# Changes to a nanobody designed against exosporium protein C

The target was exosporium protein C from *Paenibacillus*.

Target sequence: MAFTTGYMTNTRDFGTACSNVVVNLVNEDTVNAATVTIQIFFSLVPDTKIPLYVTSVNVPANSIARRTFFIQGVLAYEVQYNVVAAVPSNVVLSNFGLDQFGNVVQEHRVLQSELTTIAVLSPVS

Starting nanobody, numbered sequentially rather than by an antibody scheme: EVQLVESGGGLVQPGGSLRLSCAASGFTFSRNHLIGWVRRAPGKGEELVARIFLLFGATSYADSVKGRFTISADISKNTAYLQMNSLRVEDTAVYYCARILAATDDGGVEADYWGQGTLVTVSS

Predicted starting complex, target first:
Amino acid sequence: MAFTTGYMTNTRDFGTACSNVVVNLVNEDTVNAATVTIQIFFSLVPDTKIPLYVTSVNVPANSIARRTFFIQGVLAYEVQYNVVAAVPSNVVLSNFGLDQFGNVVQEHRVLQSELTTIAVLSPVS
Amino acid sequence: EVQLVESGGGLVQPGGSLRLSCAASGFTFSRNHLIGWVRRAPGKGEELVARIFLLFGATSYADSVKGRFTISADISKNTAYLQMNSLRVEDTAVYYCARILAATDDGGVEADYWGQGTLVTVSS
């Protein structure tokens, strides 16, 4: 089951808003582990998505995993997820943009309910 | 064979300087790569010392080395560098070069390529 944040603008009047994206993966299944693939893209031109990071994380039953991705200087980004689990709805995803001081940037919070379901992850070739 | 190869380690007195190099072979540095230096000291876990995002040249440093260490890269030479100035005894460690995917909460990193490490000893 795959999801996207959509395209997140990272510009401010001076520089960029977020220097990092923290991804939180929560596995609420009490028995089975889950595997979450995370893909982060950015664009240099409107019609192109460029892969920035691609990784897979195993999340044990009743556990969390957290990953922090460096994005300083990126003008816009998209976070995509693919969840492989016995019951995919038991995996709860969220991501937060952090500024260079480690503070959460409110506009860059994406909760599970705000994710858009997509059929497949974008190619990372 | 894909490799990252570190060089430039050695013995140096406190206050001295060293320059570490990390050369890639079997693959070419690309602008979307995040390259970093991780150190491991006796009795301590991994510490991400410095990283550089090649596309924008954006850098980040551990608090313990800010103002003393500088990471850089030359994509045309397929090489990253760590300039270490004002070295202290506590900088003694094996320094590893890595292509970084993510940071973990324990101060470590997730990486898909690692070098063999180069030893830096700071001692009077």

All structures and shifts in binding described here were computed, not measured.

## Phenylalanine in place of Leu101

The first mutant carried phenylalanine in place of Leu101, a CDR3 residue that grazed the target's Tyr53, Val54, Thr55 and Phe69. Against the starting design, its predicted binding was worse. It could not be placed reliably on the target, perhaps because the ring was too bulky.

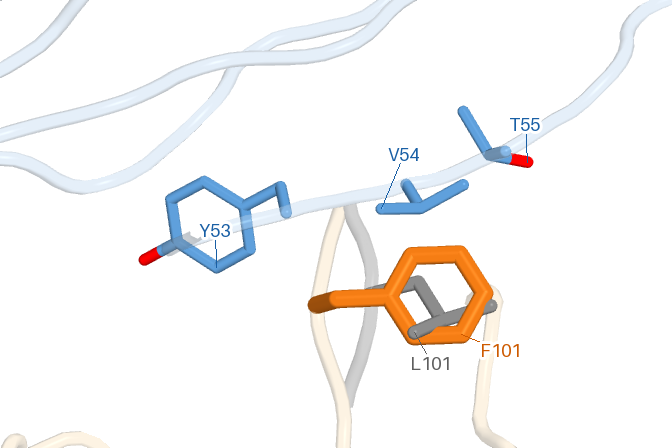
Phenylalanine (orange) in place of Leu101 (gray), with target residues Tyr53, Val54 and Thr55 (blue). Only one of the repeated predictions is pictured each time, with dashes for its possible hydrogen bonds; the text goes by what most predictions agree on, which may be fewer bonds.

## Phenylalanine in place of Leu34

In CDR1, phenylalanine was tried in place of Leu34, which rested against the target's Tyr53 and Phe70. This binder was predicted to underperform the starting design. No dependable pose emerged, but leucine may fit against those two rings more easily than a third ring would.

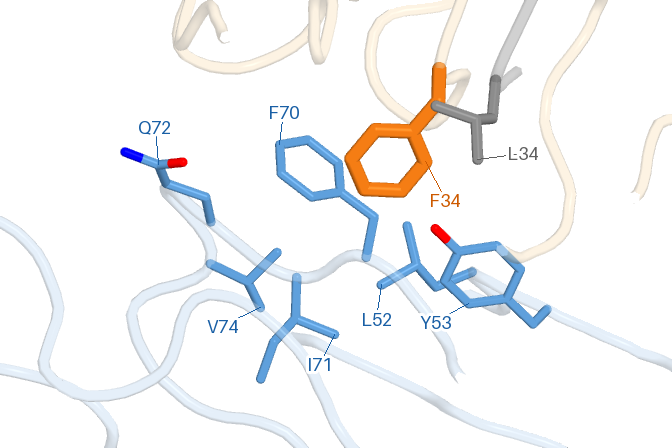
Phenylalanine in place of Leu34, with target residues including Tyr53 and Phe70.

## Aspartate in place of Thr104

The next change put aspartate in place of Thr104, which lay in CDR3 against the target's Arg67. Relative to the starting design, it made the nanobody a poorer predicted binder. An acid beside arginine might have seemed favorable, and without a trustworthy pose the result went unexplained.

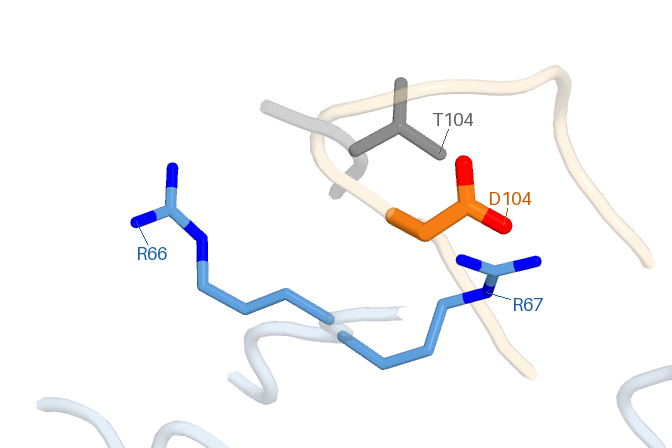
Aspartate in place of Thr104, with the target's Arg66 and Arg67.

## Tryptophan in place of Leu101

Tryptophan in place of Leu101 again altered the light contact with the target's Tyr53, Val54, Thr55 and Phe69. The change was computed to reduce affinity compared with the starting design. Its contacts were uncertain, though a second loss with an aromatic residue suggested limited room for rings.

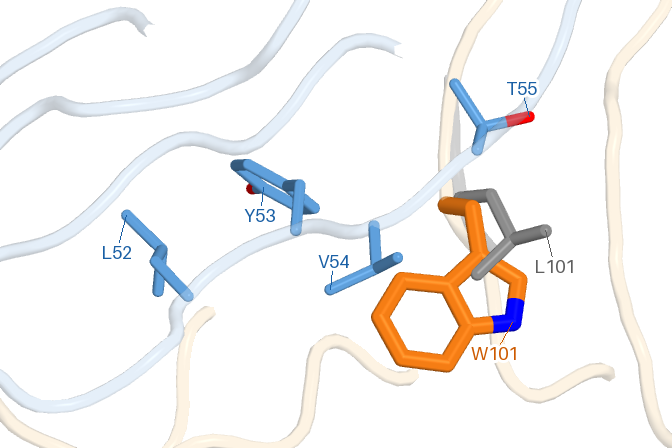
Tryptophan in place of Leu101, with target residues Leu52 to Thr55.

## Serine in place of Arg51 and glutamate in place of Leu101

This mutant combined serine in place of Arg51 with glutamate in place of the lightly engaged Leu101. In CDR2, Arg51 had hydrogen-bonded to the target's Asn20 and leaned on its Phe70. Together the changes appeared detrimental to predicted binding, relative to the starting design. The pose was unresolved, and neither change could be blamed alone.

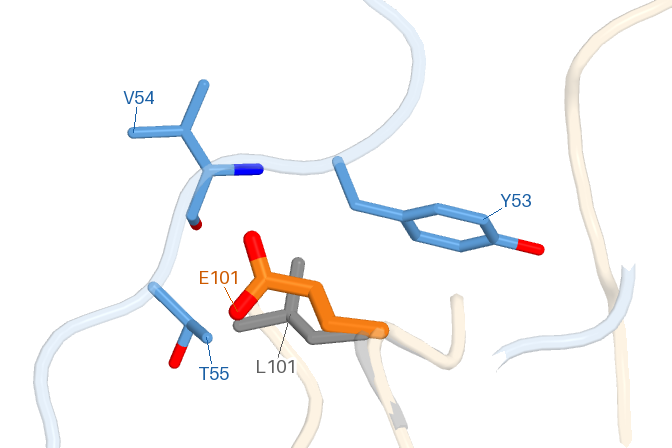
Glutamate in place of Leu101, with the target's Tyr53, Val54 and Thr55.

## Proline in place of Glu110

Proline was introduced in place of Glu110, a CDR3 residue that hydrogen-bonded to the target's Thr55 and formed a salt bridge with its Arg67. Set against the starting design, the prediction was worse. No convincing pose resulted, but proline cannot supply either interaction and may also have constrained the loop.

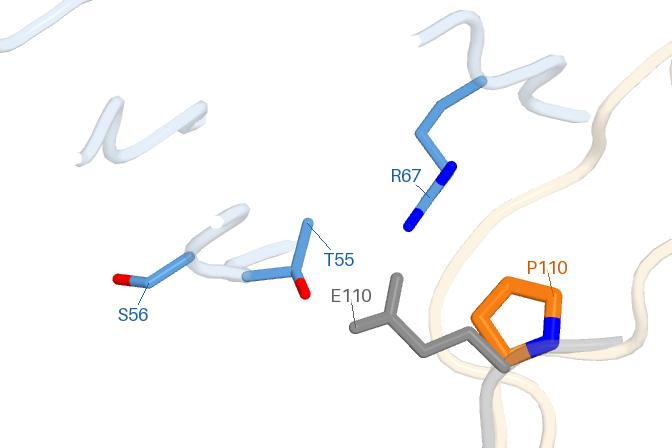
Proline in place of Glu110, laid onto the earlier pose, with the target's Thr55, Ser56 and Arg67.

## Tyrosine in place of Asp105

Tyrosine in place of Asp105 altered a CDR3 residue that lay against the target's Arg66 and formed a salt bridge with it. The mutant was expected to bind less well than the starting design. Its placement was doubtful; lost charge or added bulk could have been responsible.

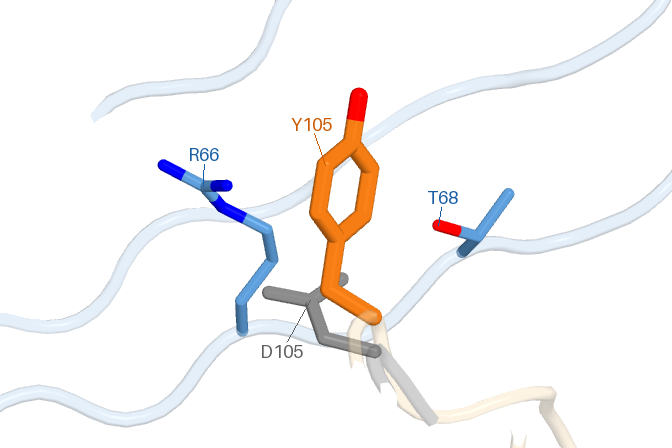
Tyrosine in place of Asp105, with the target's Arg66 and Thr68.

## Asparagine in place of Phe56

In CDR2, asparagine was tried in place of Phe56, which covered the target's loop residues Gly73 and Val74. Relative to the starting design, this made the nanobody a far better predicted binder, and the mutant became the best design so far. Asn56 hydrogen-bonded to the backbone of the target's Gln72, suggesting that this loop was better served by a polar partner than by a hydrophobic ring.

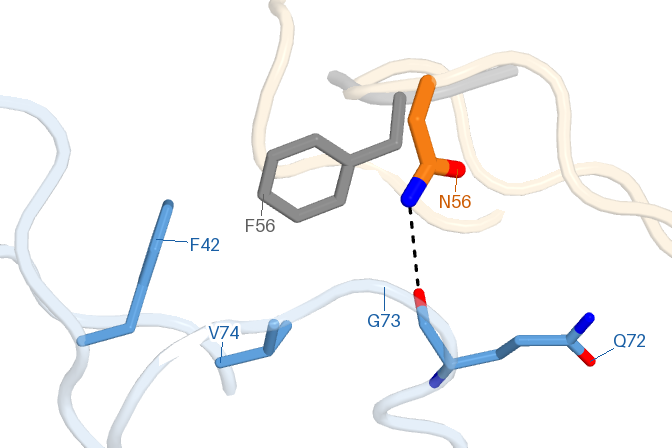
Asparagine in place of Phe56, with the target's Phe42, Gln72, Gly73 and Val74.

## Methionine in place of Arg51 and glutamine in place of Asp105

With Asn56 retained, the binder received methionine in place of Arg51 and glutamine in place of Asp105. On the target, the arginine had engaged Asn20 and Phe70, and the aspartate Arg66. The pair was computed to reduce affinity greatly against the best design so far. The nanobody adopted a different pose, with Met51 on the target's Leu44, while Gln105 touched the target's Pro46 and hydrogen-bonded to its Asp47. Either charged residue, or both, may have helped set the earlier orientation.

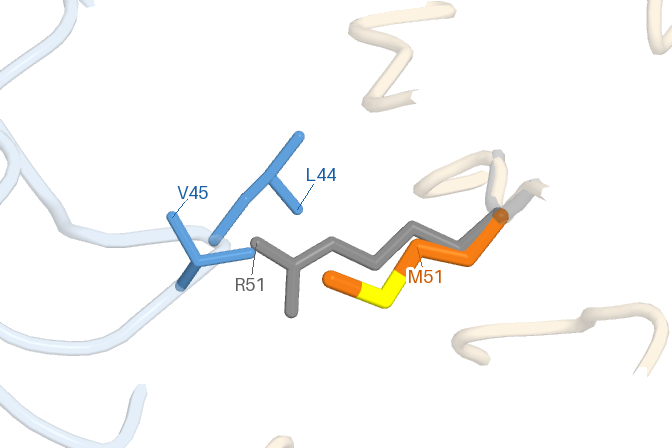
Methionine in place of Arg51, with the old binder laid onto the new pose beside the target's Leu44 and Val45.

## Aspartate in place of Ile100

Aspartate went in place of Ile100, a CDR3 residue that only brushed the target's Tyr53. The change appeared severely detrimental to predicted binding beside the best design so far, and gave no reliable pose. So slight a contact did not explain the loss; isoleucine may instead have supported the binder's own loop.

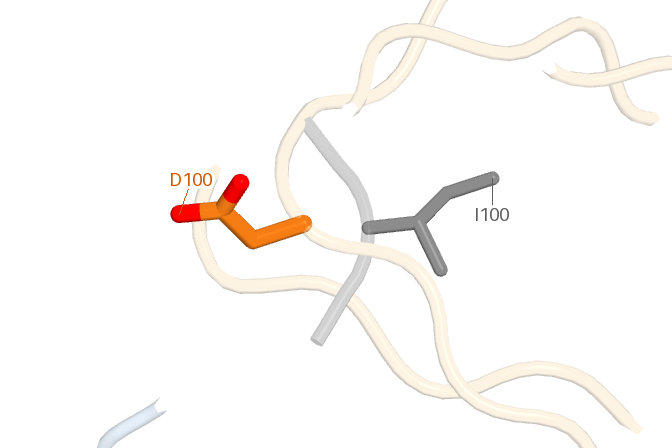
Aspartate in place of Ile100, laid onto the earlier pose, with no target residue close enough to draw.

## Leucine in place of Phe53

Leucine in place of Phe53 altered a CDR2 residue seated against the target's Leu52, Phe70 and Val74. Against the best design so far, predicted binding was better, and the change was carried forward with Asn56. Leu53 kept only the Phe70 contact, but the binder's Asn32 and Leu55 reached the target's Leu52 and Leu44, respectively, and Asn56 gained a hydrogen bond to the target's Gly73 backbone. The smaller side chain probably let its neighbors settle closer.

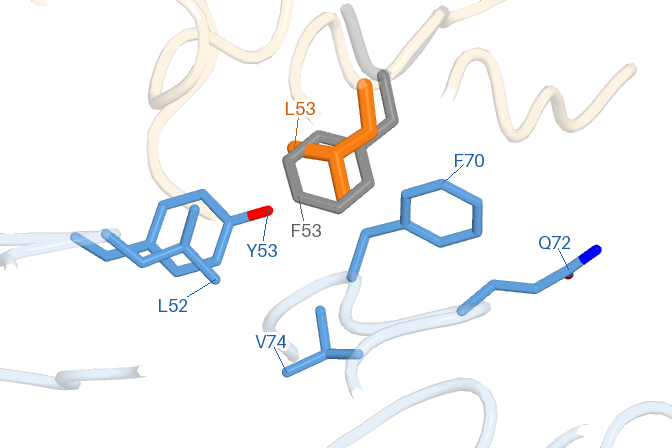
Leucine in place of Phe53, with target residues including Leu52, Phe70 and Val74.

## Aspartate in place of Glu110

Aspartate in place of Glu110 shortened the partner of the target's Thr55 and Arg67. This binder was predicted to match the best design so far and was not adopted. The Thr55 hydrogen bond disappeared, but Asp110 lay against Arg67 and kept the salt bridge, implying that charge mattered more.

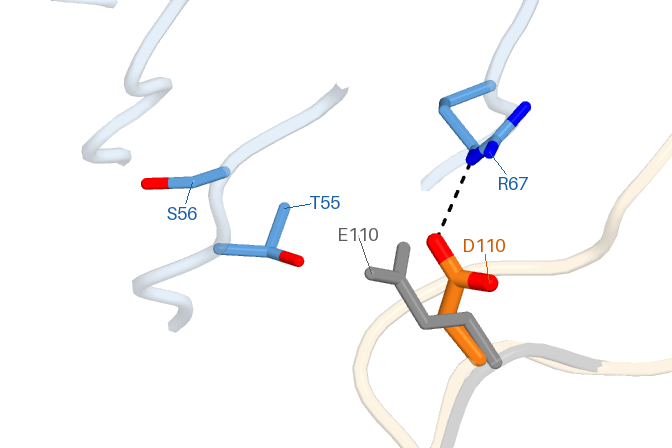
Aspartate in place of Glu110, with the target's Thr55, Ser56 and Arg67.

## Serine in place of Ala58

Serine was tried in place of Ala58, a CDR2 residue touching the target's Phe70 and Gln72. Relative to the best design so far, it gave an equivalent predicted binder, and alanine stayed. Ser58 kept both contacts and hydrogen-bonded to the Gln72 backbone. The binder's Asn56 also settled against the target's Gly73, but Leu55 parted from the target's Leu44, so gains and losses may have cancelled.

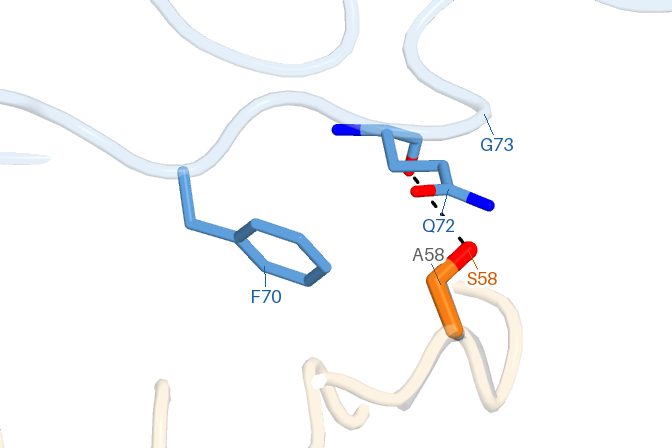
Serine in place of Ala58, with the target's Phe70, Gln72 and Gly73.

## Glutamate in place of Asp105

Glutamate in place of Asp105 lengthened the acid paired with the target's Arg66. The change was computed to be neutral for affinity against the best design so far and was not kept. Glu105 still touched Arg66 but formed no salt bridge, which suggested that the bridge was dispensable.

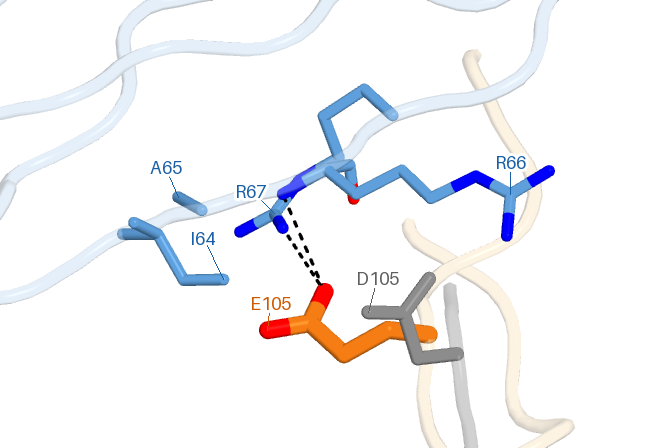
Glutamate in place of Asp105, with target residues Ile64 to Arg67.

## Tyrosine in place of Thr104

Tyrosine in place of Thr104 enlarged a side chain resting on the target's Arg67. It appeared inconsequential for predicted binding, leaving the best design so far unchanged. Tyr104 rested on the same arginine, so the position seemed to tolerate bulk better than it had tolerated aspartate.

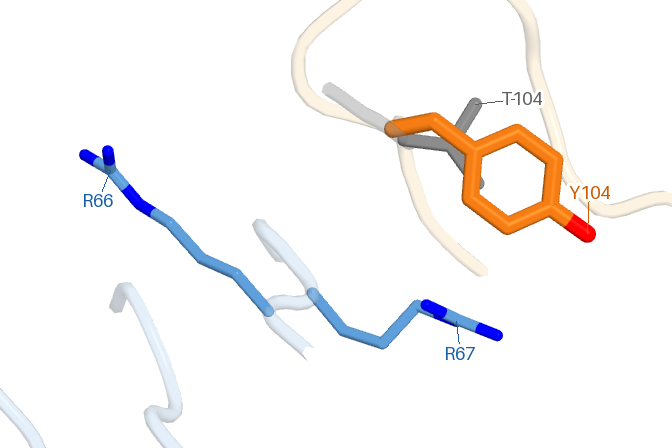
Tyrosine in place of Thr104, with the target's Arg66 and Arg67.

## Leucine in place of Glu110

Leucine was put in place of Glu110, the acid bonded to the target's Thr55 and Arg67. Compared with the best design so far, the prediction was worse. Leu110 scarcely reached either residue. Taken with the proline and aspartate mutants, this pointed to a need for negative charge opposite Arg67.

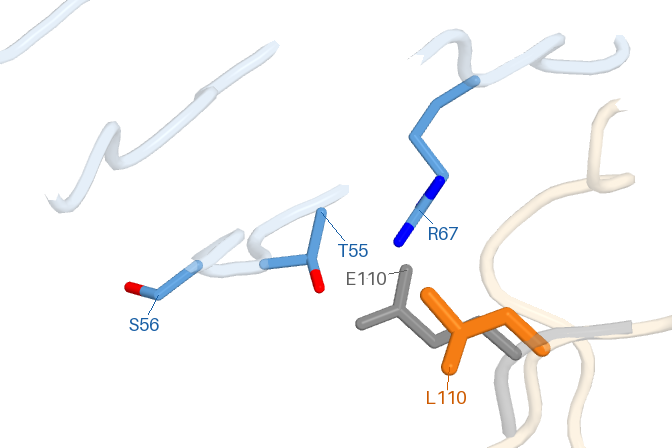
Leucine in place of Glu110, with the target's Thr55, Ser56 and Arg67.

## Glutamate in place of Leu101

Glutamate in place of Leu101, which skimmed the target's Tyr53, Val54, Thr55 and Phe69, was now tested alone. The mutant was expected to match the best design so far, and leucine remained. Glu101 met the target's Val54 and hydrogen-bonded to its backbone, perhaps just offsetting the cost of shielding a charge from water. This cast suspicion on serine in place of Arg51 in the earlier pair, although the background had since changed.

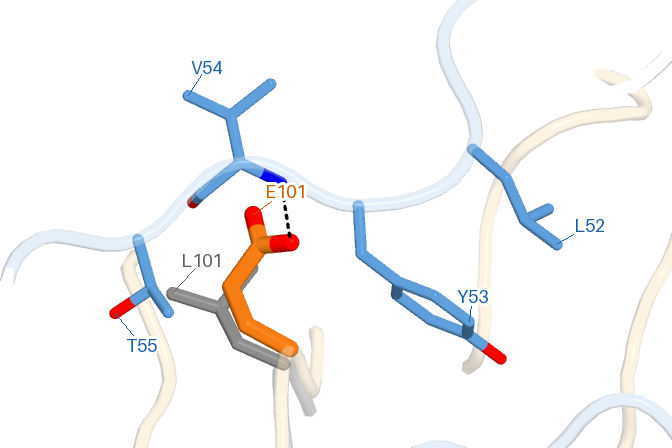
Glutamate in place of Leu101, with target residues Leu52 to Thr55.

## Phenylalanine in place of Leu55 and leucine in place of Ala103

This mutant carried phenylalanine in place of Leu55, which touched the target's Phe42 and Leu44 from CDR2, and leucine in place of Ala103, whose CDR3 backbone hydrogen-bonded to that of the target's Thr68. Relative to the best design so far, the pair made a better predicted binder, and both were kept. Phe55 held the old contacts and added the target's Val74, while Leu103 preserved the backbone bond. The binder's Asn32 lost the target's Leu52, and Asn56 lost its bond to the target's Gly73. Broader hydrophobic contact may have helped, but neither change was tested alone.

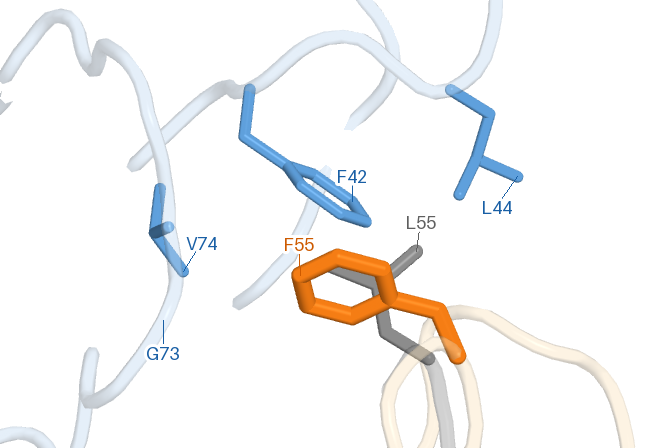
Phenylalanine in place of Leu55, with the target's Phe42, Leu44, Gly73 and Val74.

## Leu53, Phe55, Asn56 and Leu103 together

The best design overall combined these four residues and was predicted to bind far better than the start, with a confidently modelled interface.

Final sequence: EVQLVESGGGLVQPGGSLRLSCAASGFTFSRNHLIGWVRRAPGKGEELVARILLFNGATSYADSVKGRFTISADISKNTAYLQMNSLRVEDTAVYYCARILALTDDGGVEADYWGQGTLVTVSS

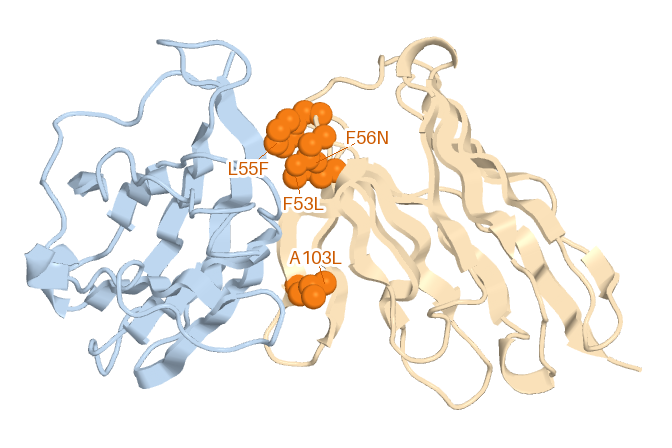
The final complex, with the target pale blue, the binder pale orange and side chains differing from the start as orange spheres.

The predictions favored a binder that covered the target's Phe70 with Leu34, Arg51, Leu53, Ala58 and Ser60. Leucine was preferred to phenylalanine at binder positions 34 and 53, whereas a ring at 55 was accommodated by the target's Phe42, Leu44 and Val74. The largest predicted gain came from a small polar side chain, Asn56, bonding to the target's Gln72 backbone.

In CDR3, the favored designs paired the backbone at position 103 with the target's Thr68 and set an acid at 110 against its Arg67. Either acid served at binder position 105, and threonine or tyrosine at 104. The predictions argued against aromatic residues at 101, tyrosine at 105, aspartate at 100 or 104, loss of the acid at 110 and, less certainly, removal of the binder's Arg51.